Engineer: What is the target?

Analyst: A nucleotidyltransferase from Bacteroidales, possibly just one domain of it.

Engineer: The target sequence is: MKLIELNLQRILDLCRKHKVKTLSVFGSILTDRFNDQSDVDLLVDFEPIDHDTFDYVGNYFDLKDSLEQLFNRKVDLIEYGKNLNPIFKALVDKKKQLIYG

The binder is a nanobody, and its starting sequence is: QVQLVESGGGLVQAGGSLRLSCAASGSGIGIFYSGWYRQAPGKQREVVATSDLDGITNYADSVKGRFTISRDNDKNTVDLQMNNLKPEDTADYYCRARIFSISGRGDDYWGQGTQVTVSS

Co-folded model of the target and the binder:
Amino acid sequence: MKLIELNLQRILDLCRKHKVKTLSVFGSILTDRFNDQSDVDLLVDFEPIDHDTFDYVGNYFDLKDSLEQLFNRKVDLIEYGKNLNPIFKALVDKKKQLIYG
Amino acid sequence: QVQLVESGGGLVQAGGSLRLSCAASGSGIGIFYSGWYRQAPGKQREVVATSDLDGITNYADSVKGRFTISRDNDKNTVDLQMNNLKPEDTADYYCRARIFSISGRGDDYWGQGTQVTVSS
């Protein structure tokens, strides 16, 4: 998890800017298989947002872009909520690691 | 493989209209989030309009009341109707979408871009 540790303050700043409630890592970054070509797999849950006054989709894309720029690699940013596949959710809940919230 | 293909760009006189279309290719896919972005020469790419799965839309202040984003879930298309065009709307326009992947995870894609030129 050196990539997260090296960038932690900037990650926290992005989470605050983009109204993130929680952010967790999962996947290869938690294993020795993680390398310079690996995607960064993230689970995000956003604070409750008034969609009439806030561009949720724009905010989602901006956060994803900012994290990809920060890590200089693809980020797989997956929303943690009711639309998440229940089998996937159960698997990732056992192996995710909270980094913000 | 998922591809986003834009069409509808071109040269138009100020005050005119254009309709951009973005078609998502692929079987068994659906558009989750979508947006239109633009990049004028010498400027950073900016968001123009977005749409969520429920059809909630948002617009940049510079295009509110002139541009309308719409989606057709049966055709997997996202369109941008641009009315009362101004020279400052001249840019490359890009479609972006988060799409259900075949693996059951979402991923996001960009189109190749389509050029819009608005002459005075």
């Amino acid at each position: 998890m050196k990539l997260i540790e090296l960038n932690l303050q900037r990650i926290l700043d992005l989470c605050r800017k983009h109204k993130v409630k929680t952010l967790s890592v999962f996947g290869s970054i938690l294993t020795d298989r993680f390398n310079d070509q690996s995607d960064v797999d993230l689970l995000v849950d956003f604070e409750p947002i008034d969609h009439d006054t806030f561009d949720y989709v724009g905010n989602y894309f901006d956060l994803k872009d900012s994290l990809e720029q920060l890590f200089n690699r693809k980020v797989d940013l997956i929303e943690y909520g009711k639309n998440l596949n229940p089998i996937f959710k159960a698997l990732v809940d056992k192996k995710k690691q909270l980094i913000y919230g | 493989q998922v591809q986003l293909v834009e069409s509808g760009g071109g040269l138009v006189q100020a005050g005119g209209s254009l309709r951009l279309s973005c078609a998502a290719s692929g079987s068994g896919i659906g558009i989750f989030y979508s947006g239109w972005y633009r990049q004028a020469p010498g400027k950073q790419r900016e968001v123009v309009a977005t749409s969520d799965l429920d059809g909630i839309t948002n617009y940049a202040d510079s295009v509110k009341g002139r541009f309308t984003i719409s989606r057709d879930n049966d055709k997997n298309t996202v369109d941008l109707q641009m009315n009362n065009l101004k020279p400052e709307d001249t840019a490359d326009y890009y479609c972006r979408a988060r799409i259900f992947s075949i693996s059951g995870r979402g991923d996001d894609y960009w189109g190749q871009g389509t050029q819009v030129t608005v002459s005075s």

Where does it sit?

Analyst: On a hydrophobic helical patch formed by the target's Y56, V57, Y60 and F61. Around it lie a loop running from H51 to D55 and the charged K64, D65, D41, K74, D76 and E79. Numbering is sequential along each chain, with no antibody scheme. All structures and binding effects here are predicted from modelled interfaces, not measured.

Engineer: Each replacement is in the binder, and the parent is the best design so far. Does I56->S + D107->I raise or lower affinity?

Analyst: It is predicted to lower it sharply. In the parent, I56 in CDR2 rests against the target's H51, and D107 in CDR3 forms a salt bridge with K74. The mutant has no reliable pose. Losing the hydrophobic contact, the charge pair or both could explain that.

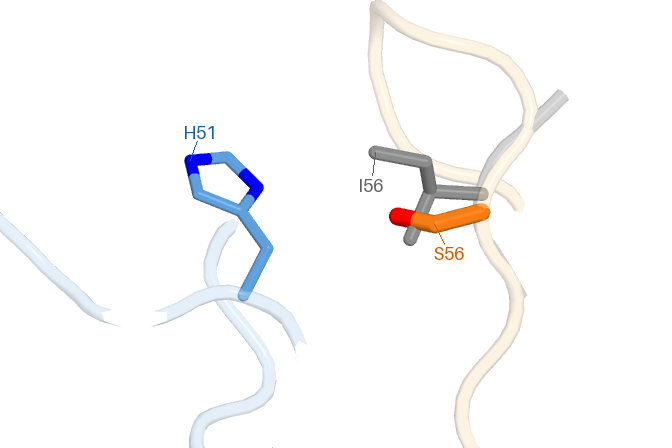
I56->S near the target's H51, overlaid on the parent's pose, with the old side chain gray, the new one orange and target residues blue. Throughout, dashed lines are the polar contacts of just the one model drawn; the text goes by what most predictions agree on, which may be fewer bonds.

Engineer: Is Y33->G + S34->D a better binder?

Analyst: No, it is predicted to be far worse. Y33 in CDR1 covers the hydrophobic patch and hydrogen-bonds to the target's E79, while S34 grazes V57. No convincing complex emerges, plausibly because glycine leaves the patch bare and aspartate puts a charge beside it.

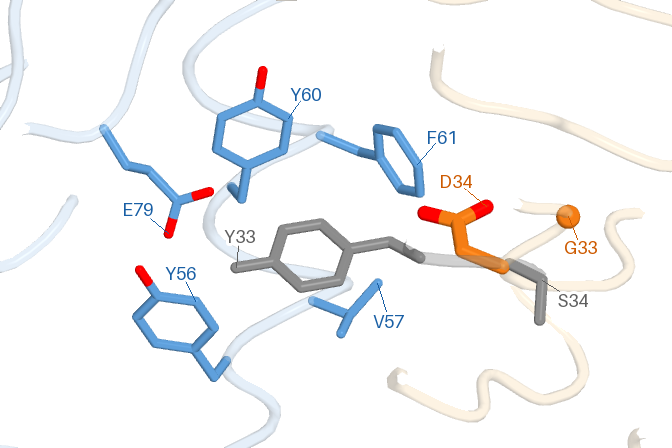
Y33->G + S34->D on the parent's pose, with the target's Y56, V57, Y60, F61 and E79.

Engineer: How does Y33->F + R96->Y compare with the parent?

Analyst: It falls far short in predicted affinity, with no dependable pose. Phenylalanine keeps the ring but lacks the hydroxyl for the target's E79. R96 in CDR3 lies against the target's F61 and pairs with D65, a salt bridge tyrosine cannot make.

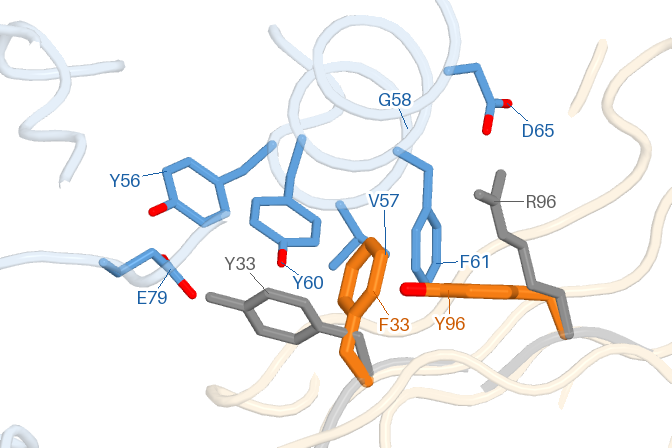
Y33->F + R96->Y on the parent's pose, near the target's Y60, F61, D65 and E79.

Engineer: Would T50->N + R96->V make the complex more or less stable?

Analyst: Much less stable, by prediction, and its geometry is unresolved. T50 in CDR2 hydrogen-bonds to the target's D55 and nestles against D55 and V57. Asparagine may fit that spot poorly, and valine lacks the reach and charge to engage D65.

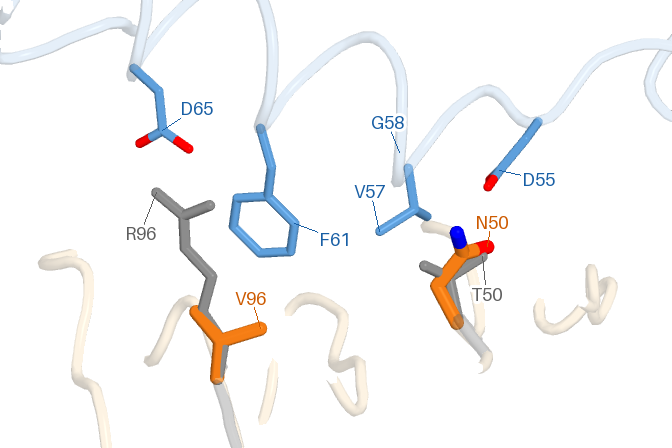
T50->N + R96->V on the parent's pose, near the target's D55, V57, F61 and D65.

Engineer: How would you classify Y33->W + D108->W?

Analyst: As strongly affinity-reducing in the prediction. D108 in CDR3 touches the target's F61 and forms a salt bridge with K64. Tryptophan removes that charge, and two bulky rings may crowd the helix, though there is no trustworthy pose to show it.

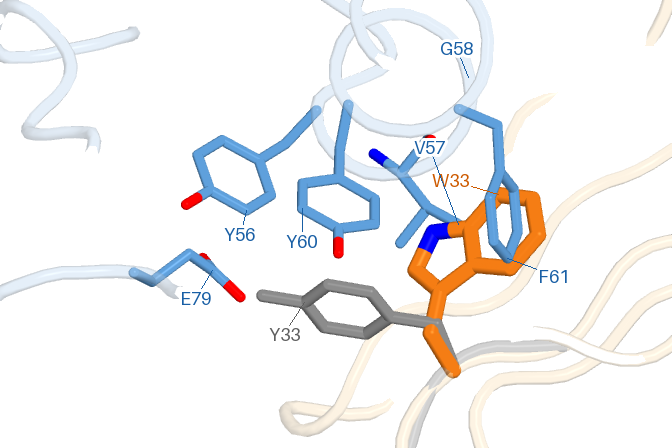
Y33->W on the parent's pose, among the target's Y56, V57, Y60, F61 and E79.

Engineer: Does Y33->V + R96->F bind better?

Analyst: No, far worse by prediction, with no settled placement. Valine probably covers less of the patch than tyrosine, and neither new side chain can keep the polar links to the target's E79 and D65.

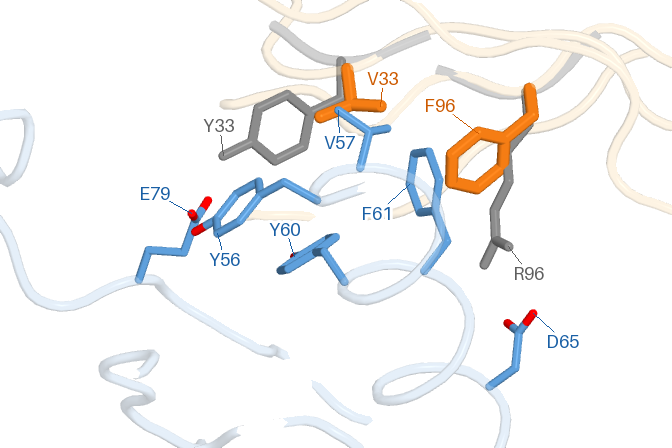
Y33->V + R96->F on the parent's pose, near the target's Y60, F61, D65 and E79.

Engineer: Where does I56->Y + R105->P stand against the parent?

Analyst: It matches the parent closely in predicted affinity, so the parent stays. The new tyrosine still meets the target's H51. In CDR3, proline gives up R105's salt bridges to the target's D41 and D76 but leans on I78. The binder's R98 also gains a salt bridge to E79, which may help offset the loss.

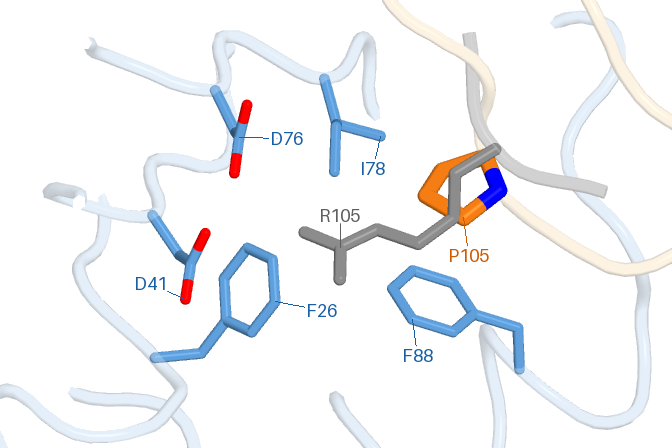
R105->P with the target's F26, D41, D76, I78 and F88.

Engineer: What does S34->M + D52->Y do to the stability of the complex?

Analyst: It is expected to reduce it greatly, and no credible pose remains. The binder's S34 only brushes the target's V57, and its D52, in CDR2, brushes H51 and V57. With so little contact to lose, I suspect the larger side chains lack room.

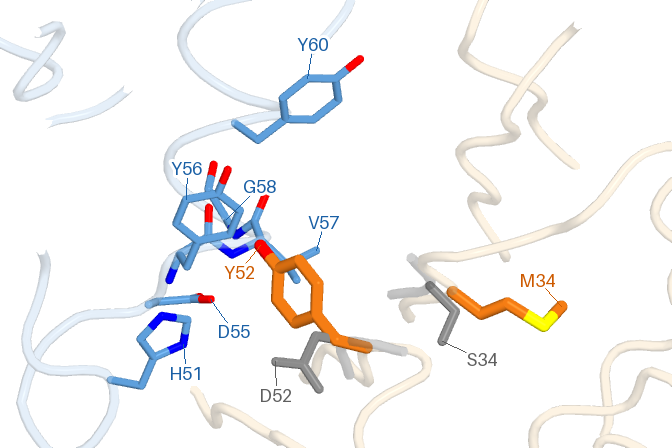
S34->M + D52->Y on the parent's pose, near the target's H51, D55 and V57.

Engineer: Is S34->A + N58->H enhancing, reducing or neutral?

Analyst: Affinity-enhancing, by prediction, and it becomes the parent. Alanine, like serine, just skims the target's V57. N58 in CDR2 rested on the target's D55, whereas histidine lies along T53, F54 and D55 and hydrogen-bonds to the backbone of H51 and F54. The binder's R105 also picks up I78. A polar ring seems to suit this loop's exposed backbone, but neither replacement appears alone.

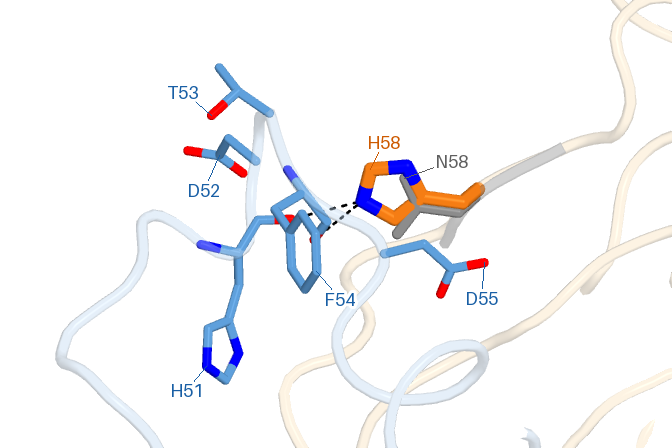
N58->H beside the target's loop from H51 to D55.

Engineer: Is R98->L + D107->E the better binder?

Analyst: Yes, it is predicted to be better, and both replacements carry forward. Leucine in CDR3 keeps arginine's contact with the target's Y60 and F61 while dropping its hydrogen bonds to Y60 and the L77 backbone. Glutamate keeps the K74 salt bridge and, like aspartate, sits near the negative D76. The binder's R105 loses I78, and D108 is now close to D65. These contacts don't explain the gain, though leucine may be cheaper to bury against aromatic rings.

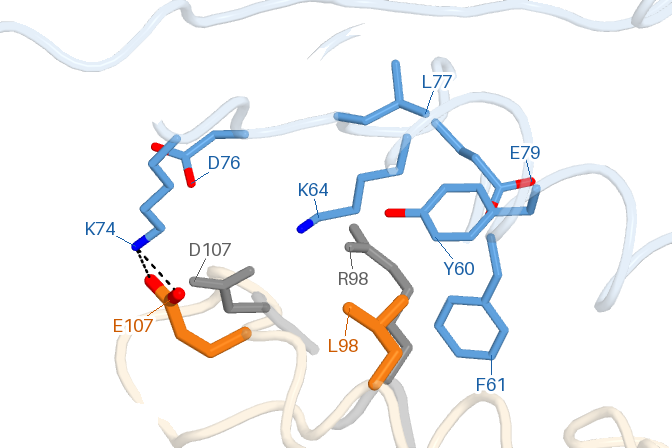
R98->L + D107->E near the target's Y60, F61, K74, D76 and L77.

Engineer: How does Y33->D + T50->K measure up?

Analyst: Its predicted affinity is far below the parent's, with no reliable binding mode. Aspartate would face the target's hydrophobic patch and the like-charged E79. Lysine might pair with D55, but could be too long for threonine's place beside V57.

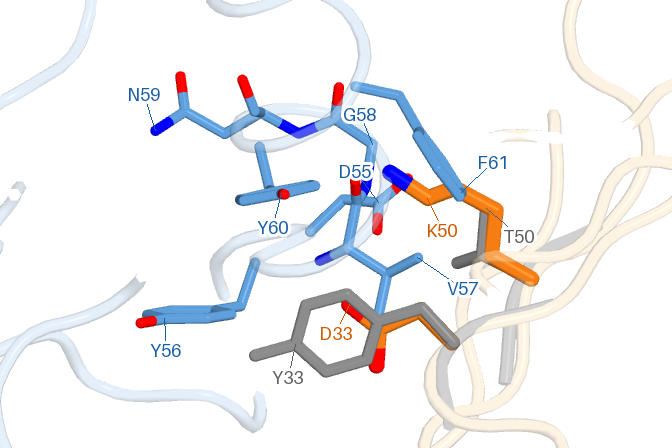
Y33->D + T50->K on the parent's pose, near the target's D55, V57, Y60 and F61.

Engineer: Is the complex more or less stable with Y33->L + I56->Y?

Analyst: Less stable in the model, so the parent stays. Leucine still covers the patch but loses the hydrogen bond to the target's E79. The new tyrosine keeps contact with H51, and the binder's H58 slips off T53. The missing hydrogen bond is a plausible cause, since I56->Y appeared earlier in a neutral mutant.

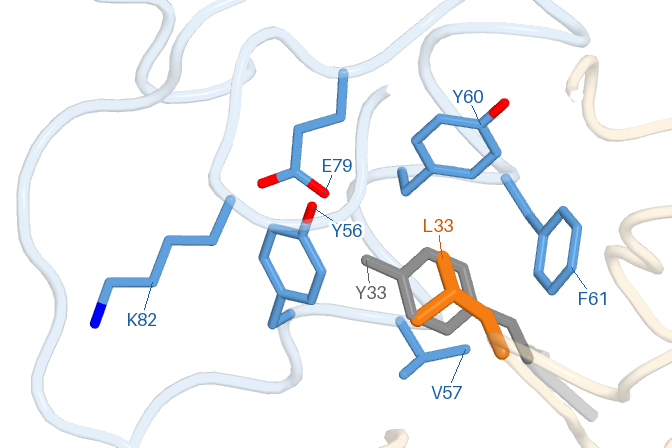
Y33->L with the target's Y56, V57, Y60, F61, E79 and K82.

Engineer: Which class does R96->Y + F100->G fall into?

Analyst: Strongly affinity-reducing, as predicted, without a believable pose. The salt bridge to the target's D65 cannot form. F100 has only a glancing contact with the target's N83, but glycine there could loosen CDR3.

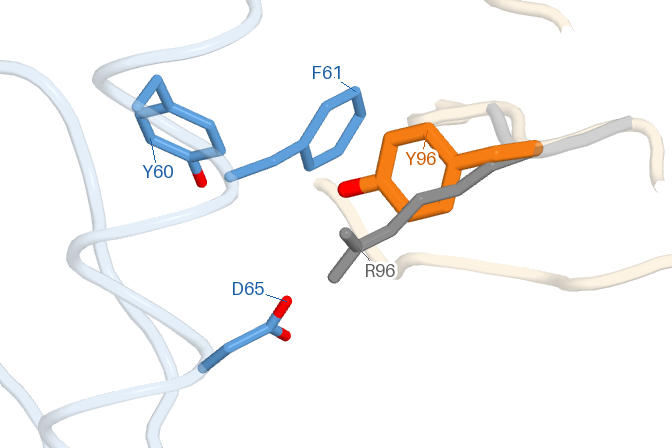
R96->Y on the parent's pose, with the target's Y60, F61 and D65.

Engineer: Does F32->L + I56->V improve on the parent?

Analyst: No, predicted binding is comparable, and neither is kept. F32 in CDR1 rests on the target's K82, while leucine finds no lasting partner. Valine still reaches H51. The binder's R105 gains F88 and its H58 loses T53. Neither original side chain seems essential.

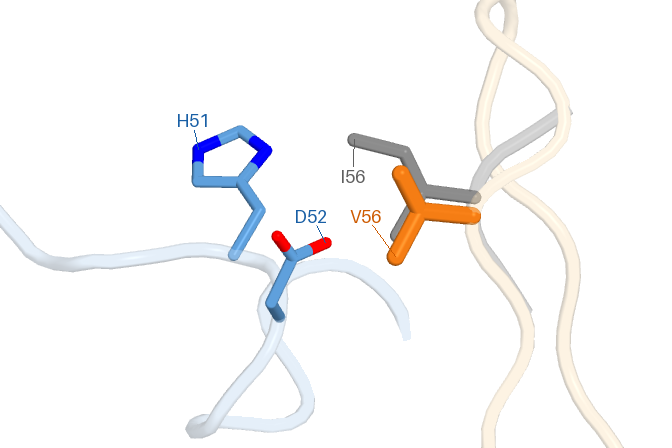
I56->V beside the target's H51 and D52.

Engineer: How does T50->V + F100->S compare?

Analyst: It falls well short of the parent in predicted affinity, by a large margin. Valine has threonine's shape without the hydroxyl, so it keeps the target's V57 but loses D55, hydrogen bond included. Serine makes no stable contact. The binder's H58 loses T53, while R105 gains I78 and F88. The hydroxyl likely matters, although F100 may also support CDR3's shape.

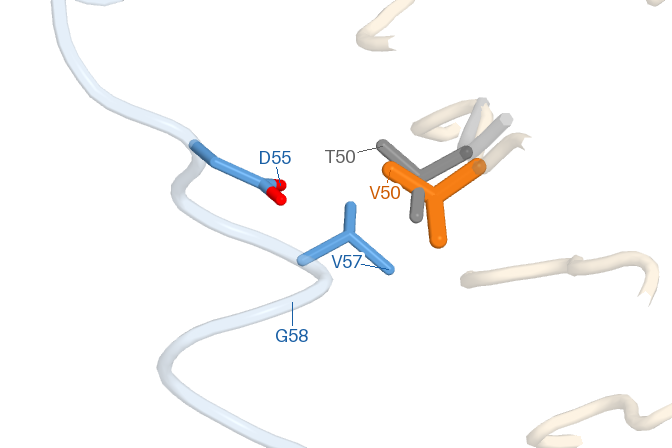
T50->V with the target's D55, V57 and G58.

Engineer: Would F32->H + Y33->L leave the complex more or less stable?

Analyst: More stable, by prediction, making it the new parent. Leucine again covers the patch without bonding to the target's E79, but histidine, in place of phenylalanine's contact with K82, now supplies that hydrogen bond. The two residues appear to share tyrosine's job, which would explain why Y33->L fares differently beside I56->Y.

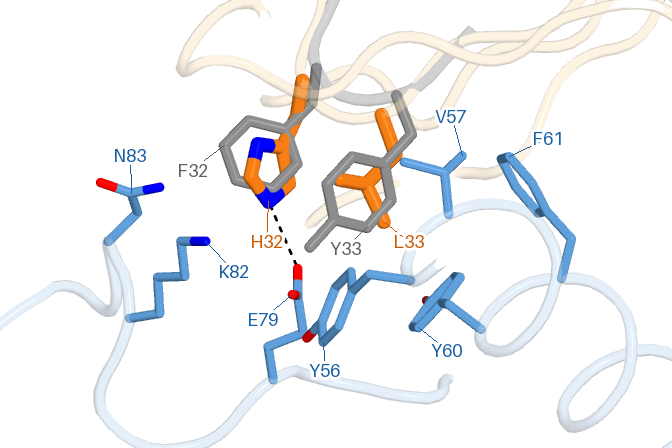
F32->H + Y33->L near the target's Y56, V57, Y60, F61, E79 and K82.

Engineer: And how do you classify R105->M + D108->I?

Analyst: As affinity-reducing in the prediction, so it is dropped. Methionine keeps the target's I78 and adds F88 but loses the salt bridges to D41 and D76. Isoleucine lies against Y60, F61 and K64 without pairing with the lysine. The binder's Y37 gains F61, and the like-charge approaches of D108 to D65 and R96 to K64 disappear. Apparently that does not repay the lost salt bridges.

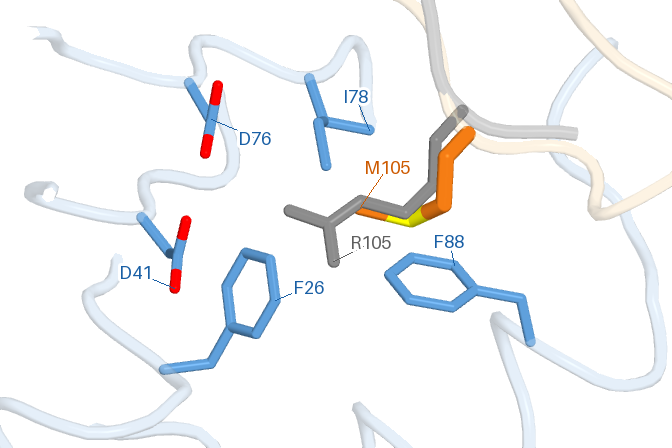
R105->M with the target's F26, D41, D76, I78 and F88.

Engineer: Which design is best overall?

Analyst: The one carrying F32->H + Y33->L + S34->A + N58->H + R98->L + D107->E. It is predicted to bind far better than the start, with a confidently modelled interface.

Its sequence is: QVQLVESGGGLVQAGGSLRLSCAASGSGIGIHLAGWYRQAPGKQREVVATSDLDGITHYADSVKGRFTISRDNDKNTVDLQMNNLKPEDTADYYCRALIFSISGRGEDYWGQGTQVTVSS

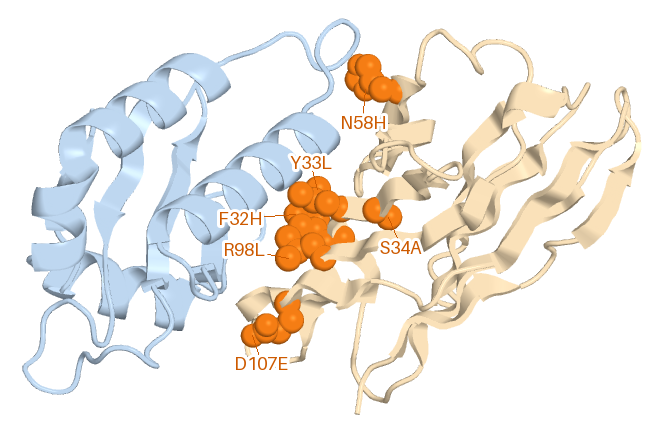
The final complex, with the target pale blue, the binder pale orange and side chains that differ from the start as orange spheres.

Engineer: What does this target want from a binder?

Analyst: The predictions favor hydrophobic cover of its Y56, V57, Y60 and F61, here from leucines at binder positions 33 and 98, together with a hydrogen bond to its E79, here from H32. Along its H51 to D55 loop, they favor the binder's T50 hydroxyl and H58 ring, while position 56 accepts several hydrophobic side chains. Around the edge, they favor matched charges: binder R96 with target D65, D108 with K64, E107 with K74 and, less strictly, R105 with D41 and D76.

They disfavor leaving E79 unpaired, putting bulk or charge at binder position 34, and trading several salt bridges for hydrophobic contact. Every mutant that replaces T50 or R96 is predicted to bind far worse. Since the replacements all come in pairs, each single-position lesson remains an inference.